User: What are the target and the starting design, and how do they sit together?

Target, a carboxymuconolactone decarboxylase family protein from Rhodobacterales: MSPAYADNLGRGRDVSERVMPGLEAALAARYDAWLPGFSEWQIGTVYGGVYGRDGADLKTRQIATVAALAVLGDAVRPQMKIHVKAALDLGISPREICEIVMQMALYGGFPAAINALNATLEVFEAEGLEP

Starting nanobody, the binder: DVQLQESGGGSVQAGGSLTLSCTASGLFFNIPIMGWYRQAPGKERELIATINSRDNAKYKDSVQGRFIITRDNTGDNTKSTVTLQMNRLKPEDTAVYYCNTEDIAINEETWGQGTRVTVSS

Computed backbone of the complex, before any changes:
Amino acid sequence: MSPAYADNLGRGRDVSERVMPGLEAALAARYDAWLPGFSEWQIGTVYGGVYGRDGADLKTRQIATVAALAVLGDAVRPQMKIHVKAALDLGISPREICEIVMQMALYGGFPAAINALNATLEVFEAEGLEP
Amino acid sequence: DVQLQESGGGSVQAGGSLTLSCTASGLFFNIPIMGWYRQAPGKERELIATINSRDNAKYKDSVQGRFIITRDNTGDNTKSTVTLQMNRLKPEDTAVYYCNTEDIAINEETWGQGTRVTVSS
Repeated sequence: MSPAYADNLGRGRDVSERVMPGLEAALAARYDAWLPGFSEWQIGTVYGGVYGRDGADLKTRQIATVAALAVLGDAVRPQMKIHVKAALDLGISPREICEIVMQMALYGGFPAAINALNATLEVFEAEGLEP
Repeated sequence: DVQLQESGGGSVQAGGSLTLSCTASGLFFNIPIMGWYRQAPGKERELIATINSRDNAKYKDSVQGRFIITRDNTGDNTKSTVTLQMNRLKPEDTAVYYCNTEDIAINEETWGQGTRVTVSS
């Protein structure tokens, strides 16, 4: 019998603090007054219920997330930058991130991939990274 | 959302030192850069020092070697204190000094109220 996912919020807190430290407090500060319970729901659902599942590790999940955001184009530029930062913090190399982003030109077109690559390079500059 | 509280300004004789402090609270910064700007009378505001999330510091040439920026996190992204140690001060350093935070992910900035520094001959 597979284990039940009985504590998505607890698992979500553990996972989100590894991927994006401080995220729950920020979500609460920005949204909970208008959407009671939103921060806990977001942490439990995304990081507990999806990212915390044992079928793929966090590095693999962040690569997939960066790839998906690169395809969605420049409308999601803030999320692209945030997840590039999370990928770097999980130990994914700057070169591998660039290769994955460029690879998405095959699926979302070159303009979207170039915009995503430019967003990626902005993160690298802010982090003090050099080729 | 983000609130900045600055302290540490004042008057000092040339050659002296001052330490400015800036505490940012209510923070969530996805990709933070914190820093100090200054504005002398009749001049444009200029960036003088920055520090990133990896504690890499950069300085304007005119303060390199005299000013030291440091950052002290309290264990999460919701509160940070940035300190500017200003040594060997010159009358040309007289200005209002502003703490600044920027989140590169969303291109949002927050500014402190400004702290006056006066360096006498």

Reply: All structures and outcomes here are a model's predictions, and real binding may differ. Numbering runs sequentially along each chain, without an antibody scheme.

The site is mostly helical. In the binder's CDR1 loop, Phe28 lies against target Gly22 and Ala26, Asn30 against target Ile82, and Ile31 against target Lys81, Lys85 and Val123. CDR2 makes polar contacts with target Asp89, Ala126 and Glu127, while CDR3 reaches target Pro78, Lys81 and Ala126. Each mutant is built on the template, the best design so far, and compared with it.

User: Binder Asn56 only grazes target Glu127 and Gly128, and binder Asn107 grazes target Lys81. What is the verdict on N56Q+N107E: tighter, looser or the same?

Reply: Tighter, by prediction, so this becomes the template. Gln56 stays peripheral, but Glu107 forms salt bridges with target Arg77 and Lys81, and binder Glu108 gains one with target Arg30. Charge pairing plausibly outweighs repulsion from nearby target Glu122, though neither mutation is tried alone.

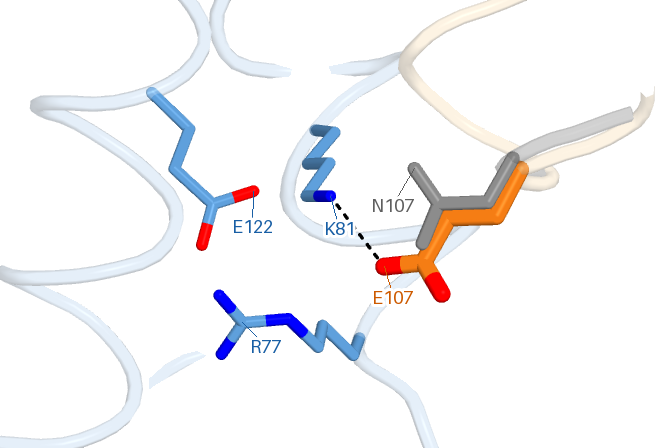
N107E with target Arg77, Lys81 and Glu122, showing the old side chain in gray, the new in orange and target residues in blue. These views use one predicted model apiece and draw its polar contacts as dashes; some don't hold up in repeat predictions, and the text doesn't count them.

User: Binder Leu27 rests on target Arg30. Binder Ile104 rests on target Ala126, and its backbone hydrogen-bonds to target Lys81. Does L27I+I104Y reduce the hold?

Reply: Yes, the predicted hold is greatly reduced, and the template stays. The binder has no reliable placement, so there are no new contacts to read. Tyrosine may be too bulky beside Ala126, but Ile27 could also be responsible.

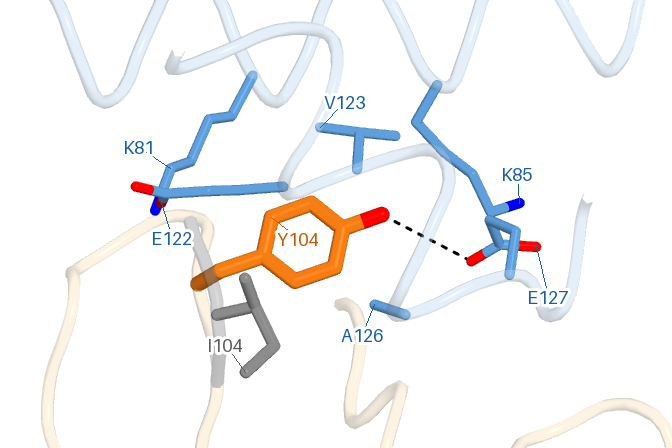
I104Y with target Lys81, Lys85, Glu122, Val123, Ala126 and Glu127.

User: Binder Ala105 skims target Pro78, Lys81 and Ile82, while Glu108 pairs with target Arg30. How does A105V+E108D stack up against the template?

Reply: Behind it in predicted binding. Val105 settles against Pro78 and Ile82, but Asp108 makes no lasting contact, and binder Phe28 leaves target Gly22. The shorter acid probably cannot reach Arg30, and the added packing does not seem to compensate.

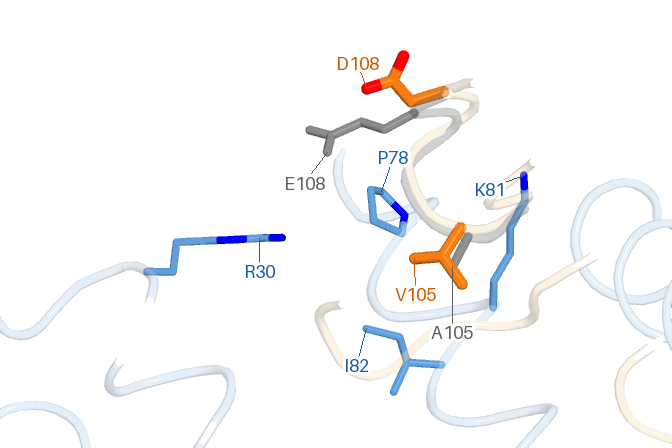
A105V+E108D with target Arg30, Pro78, Lys81 and Ile82.

User: Binder Asn30 lies against target Ile82. If N30F were made, would it lose grip?

Reply: No, its grip is expected to tighten, and it becomes the template. Phe30 keeps Ile82 and also reaches target Leu23. An aromatic ring likely covers these hydrophobic side chains better than a small polar amide can.

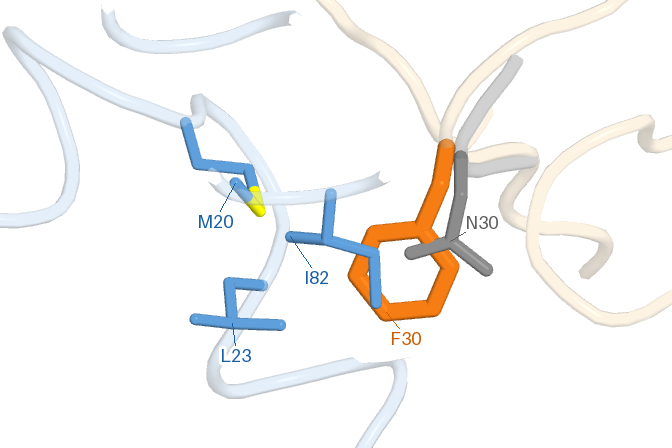
N30F with target Met20, Leu23 and Ile82.

User: Binder Asn52 hydrogen-bonds to the backbone of target Ala126, and Ser53 to target Glu127. Is N52K+S53T tighter, looser or the same?

Reply: Much looser, the model predicts. Lys52 forms a salt bridge and a hydrogen bond with target Glu125, while Thr53 bonds to Ala126 and Glu127. Binder Arg54 trades its bond to the Glu127 backbone for a salt bridge. These contacts look favorable and do not explain so large a drop.

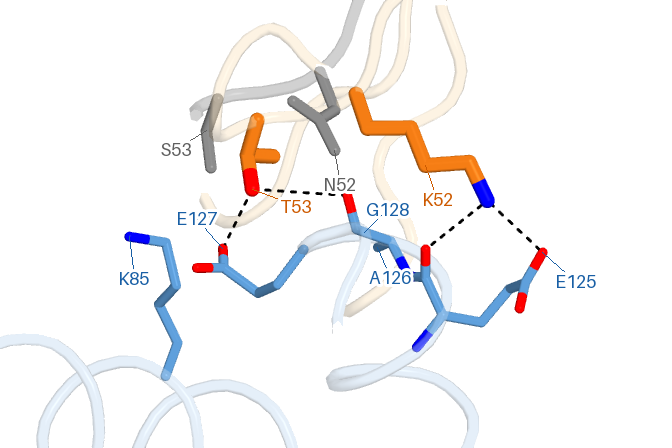
N52K+S53T with target Lys85, Glu125, Ala126, Glu127 and Gly128.

User: Binder Arg54 lies along target Glu127 and hydrogen-bonds to its backbone. Does R54M weaken the hold?

Reply: Yes, the computed hold falls sharply, and the model cannot settle on a binding position. Methionine is long but lacks arginine's charge and hydrogen-bond donors, which this acidic part of the target probably needs.

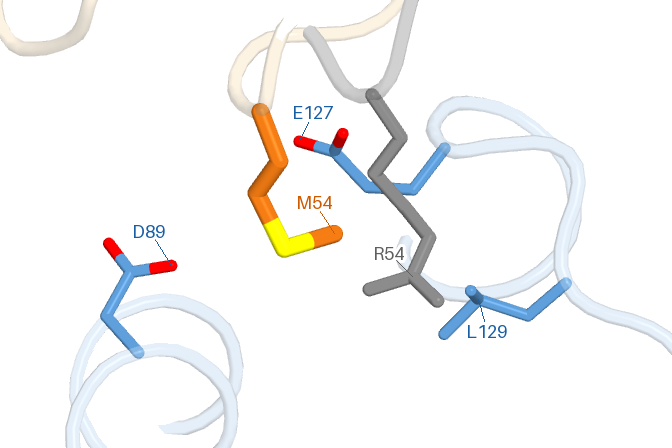
R54M with target Asp89, Glu127 and Leu129.

User: Binder Ile31 contacts target Lys81, Lys85 and Val123, while Ile106 brushes target Arg30 and Pro78. Where does I31L+I106E stand against the template?

Reply: Behind it, as modelled. Leu31 keeps the same partners and Glu106 gains a salt bridge with Arg30, while Arg54 again swaps its backbone bond for a salt bridge. An acid may be poorly suited beside nonpolar Pro78, but the contacts give no clear cause.

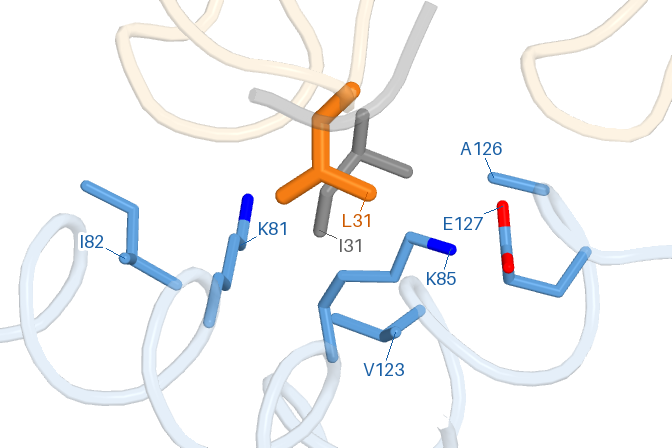
I31L with target Lys81, Ile82, Lys85, Val123, Ala126 and Glu127.

User: Binder Ile31 still sits on target Lys81, Lys85 and Val123, and Pro32 has no stable target contact. Would I31L+P32V lose grip?

Reply: No, its predicted grip tightens, making it the template. Leu31 adds target Glu127, while Val32 stays out of contact. Phe30 leaves target Leu23 and gains target Pro21, Lys85 and Ala86, although the Glu108 salt bridge disappears. Removing proline may let CDR1 settle differently. The result also suggests that Glu106 was the liability in the previous mutant.

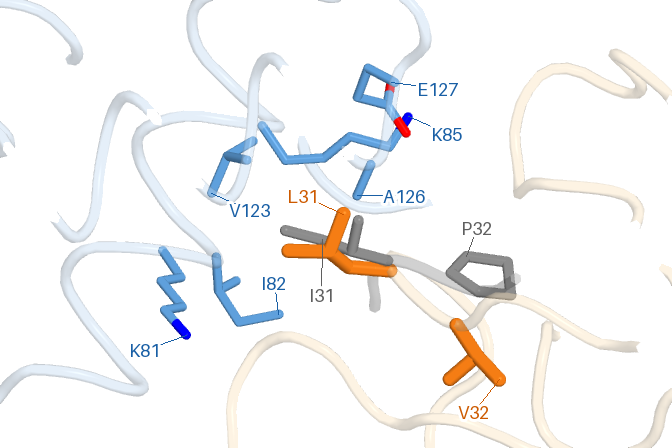
I31L+P32V with target Lys81, Ile82, Lys85, Val123, Ala126 and Glu127.

User: Binder Arg54 now has packing, a hydrogen bond and a salt bridge with target Glu127, and Ile106 rests on target Pro78. What is the verdict on R54K+I106P?

Reply: Far looser in the prediction, with no dependable binding arrangement. Lysine keeps the charge but lacks arginine's broad hydrogen-bonding group, and proline may distort CDR3. Either could be responsible.

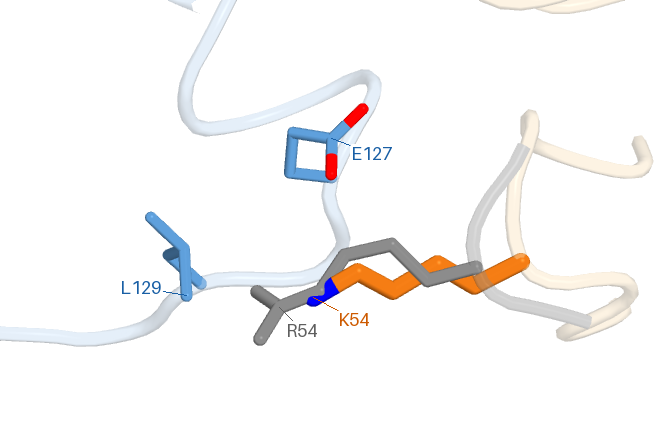
R54K with target Glu127 and Leu129.

User: Binder Phe30 covers target Met20, Pro21, Ile82, Lys85 and Ala86, and Arg54 engages target Glu127. Does F30V+R54H reduce the hold?

Reply: Yes, the expected hold is reduced. Val30 retains only Lys85, while His54 hydrogen-bonds to Lys85 and Glu127 without a salt bridge. Valine seems too small to cover the patch, and losing the charge pair may add to the cost.

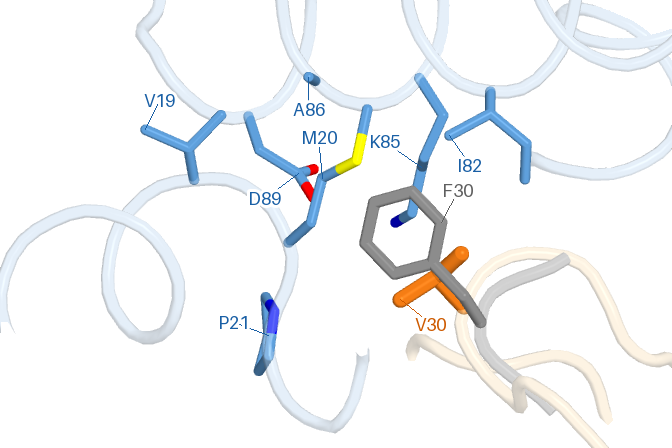
F30V with target Val19, Met20, Pro21, Ile82, Lys85, Ala86 and Asp89.

User: Binder Asp55 has no persistent target contact, and Ile106 touches target Pro78. How does D55R+I106L compare?

Reply: Roughly level in predicted binding, so the template is kept. Arg55 finds no partner either, and Leu106 still meets Pro78. Binder Phe28 gains target Ile82, while framework Asn77 and Thr78 lose target Pro21 and Ala25, respectively. Position 55 probably matters little, and leucine appears to do isoleucine's job.

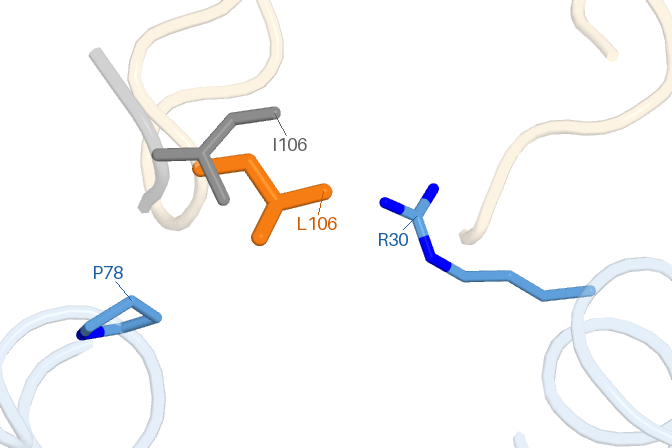
I106L with target Arg30 and Pro78.

User: Binder Ile104 has its side chain on target Ala126 and its backbone bonded to target Lys81. Would I104D loosen the grip?

Reply: Yes, it is predicted to loosen. Asp104 keeps both contacts and adds a salt bridge with Lys81, but sits near negatively charged target Glu122. The same framework contacts are lost as in the previous mutant. Repulsion and the loss of a hydrophobic side chain probably outweigh the new charge pair.

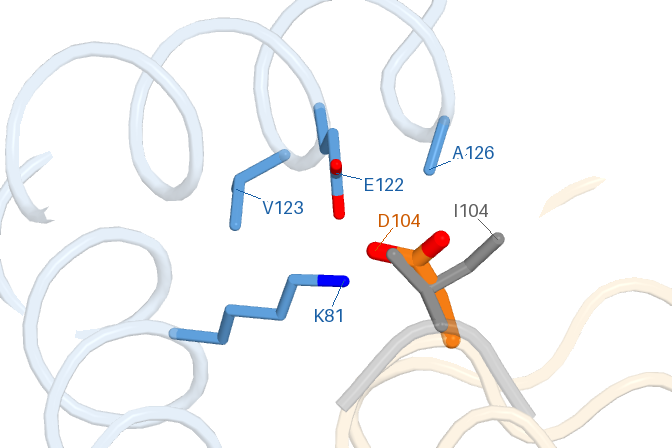
I104D with target Lys81, Glu122, Val123 and Ala126.

User: Binder Leu31 lies among target Lys81, Lys85, Val123 and Glu127, and Ile104 meets target Lys81 and Ala126. Is L31W+I104L tighter, looser or the same?

Reply: Much looser, as computed. Trp31 adds target Ile82 and a hydrogen bond to Glu127. However, Leu104 loses the backbone bond and only grazes Ala126, which binder Ile33 also leaves. The large ring may push its neighbors away, or leucine may fit poorly at 104.

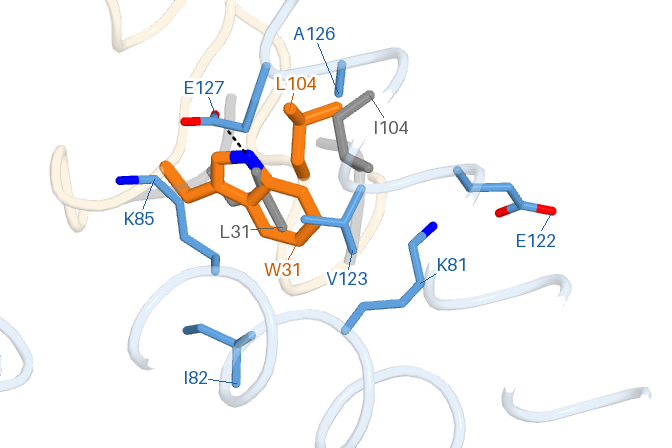
L31W+I104L with target Lys81, Ile82, Lys85, Glu122, Val123, Ala126 and Glu127.

User: Binder Phe30 spans target Met20, Pro21, Ile82, Lys85 and Ala86. Does F30D diminish the hold?

Reply: Yes, the modelled hold weakens. Asp30 makes only a glancing contact with Lys85. Binder Phe29 moves onto Ile82, and Phe28 slips off target Gly22 and Leu23. A small charged residue apparently cannot replace the ring on this largely nonpolar surface.

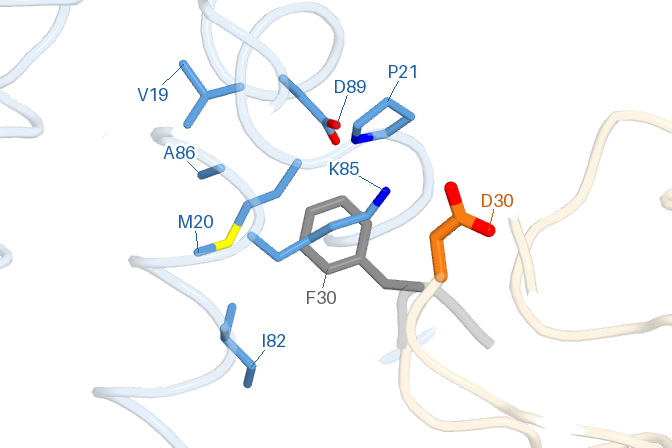
F30D with target Val19, Met20, Pro21, Ile82, Lys85, Ala86 and Asp89.

User: With binder Phe30 on that same patch and Ile104 against target Lys81 and Ala126, how does F30D+I104Q stack up against the template?

Reply: Far behind it in predicted binding. Asp30 again hardly engages, while Gln104 keeps isoleucine's contacts. Since F30D alone costs less, glutamine probably adds a penalty, perhaps by putting a polar group against Ala126.

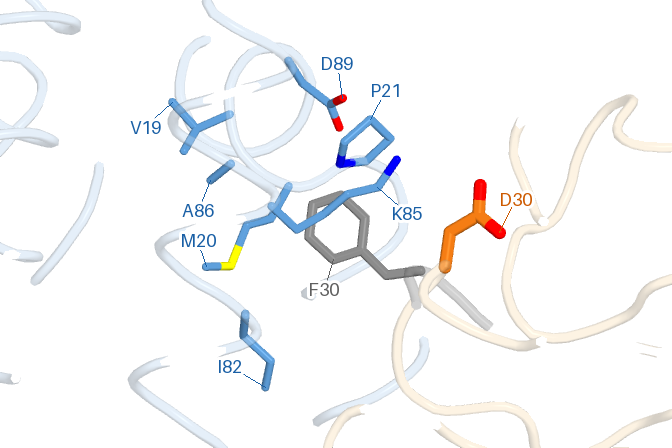
F30D, from F30D+I104Q, with target Val19, Met20, Pro21, Ile82, Lys85, Ala86 and Asp89.

User: Binder Leu31 touches target Lys81, Lys85, Val123 and Glu127, and Ser53 hydrogen-bonds to that glutamate. If L31P+S53T were made, would it lose grip?

Reply: Yes, a great deal, by prediction. Thr53 keeps the hydrogen bond, but Pro31 retains only Lys85, and both Phe28 and Phe30 lose contacts. Proline likely reshapes CDR1. Still, S53T also appeared in an earlier mutant that fell sharply, so it may contribute.

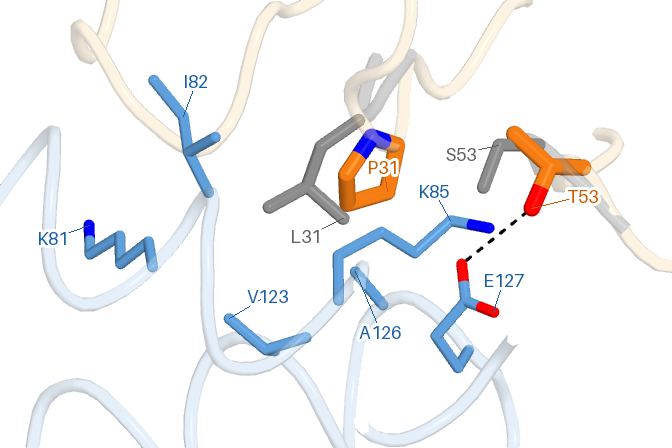
L31P+S53T with target Lys81, Ile82, Lys85, Val123, Ala126 and Glu127.

User: Binder Leu31 has those same partners, and Ile104 contacts target Lys81 and Ala126. What is the verdict on L31R+I104H?

Reply: Predicted to be much looser. His104 preserves isoleucine's contacts, but Arg31 touches only Lys85, and Phe30 loses target Ile82 and Ala86. A positive charge between the target's lysines is plausibly unfavorable, though histidine may share the blame.

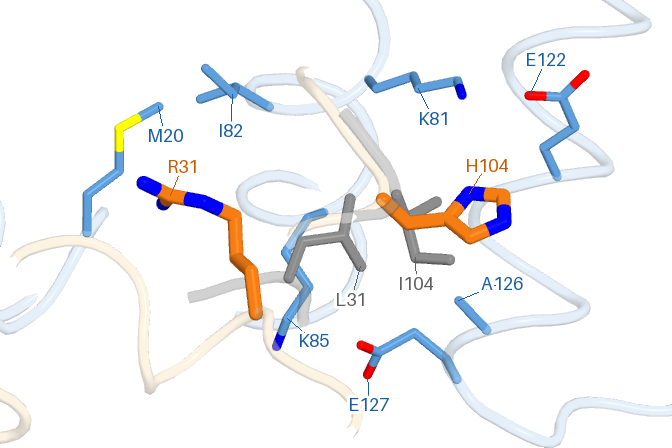
L31R+I104H with target Met20, Lys81, Ile82, Lys85, Glu122, Ala126 and Glu127.

User: Which design is best overall?

Reply: The one carrying N30F+I31L+P32V+N56Q+N107E. Its predicted binding is far better than the starting design's, and its interface is modelled with confidence.

Its sequence: DVQLQESGGGSVQAGGSLTLSCTASGLFFFLVIMGWYRQAPGKERELIATINSRDQAKYKDSVQGRFIITRDNTGDNTKSTVTLQMNRLKPEDTAVYYCNTEDIAIEEETWGQGTRVTVSS

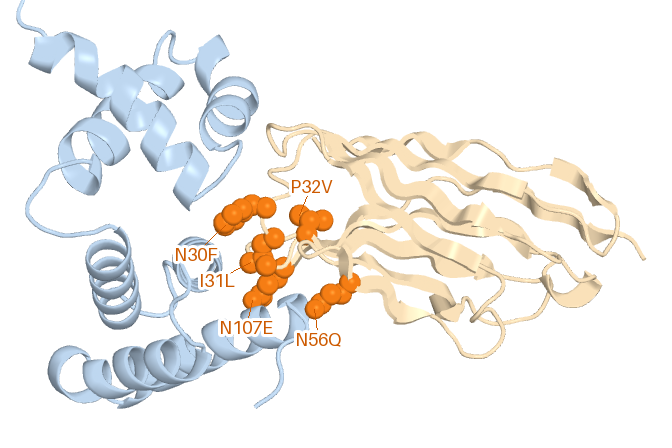
The final complex, with the target pale blue, the binder pale orange and side chains that differ from the start as orange spheres.

User: What does this target want from a binder?

Reply: The predictions favor hydrophobic packing by CDR1, flanked by well-placed polar contacts. Binder Phe28 covers target Gly22, Leu23 and Ala26, and position 30 prefers a large hydrophobic ring over target Met20, Pro21, Ile82 and Ala86. Position 31 suits a medium aliphatic side chain against target Val123 and the stems of Lys81 and Lys85, with the best design pairing Leu31 and Val32.

In CDR2, they favor keeping Asn52, Ser53 and especially Arg54 against target Ala126 and Glu127. In CDR3, they favor isoleucine at 104, isoleucine or leucine at 106 beside target Pro78, and probably glutamate at 107 facing target Arg77 and Lys81.

They argue against small or acidic residues at 30 and against replacing Arg54 or Ile104. Tryptophan, proline or arginine at 31, and glutamate or proline at 106, also look unfavorable, though these appear only alongside other mutations. A new salt bridge is not enough on its own: the predictions favor one that suits the surrounding charges and leaves the hydrophobic packing intact.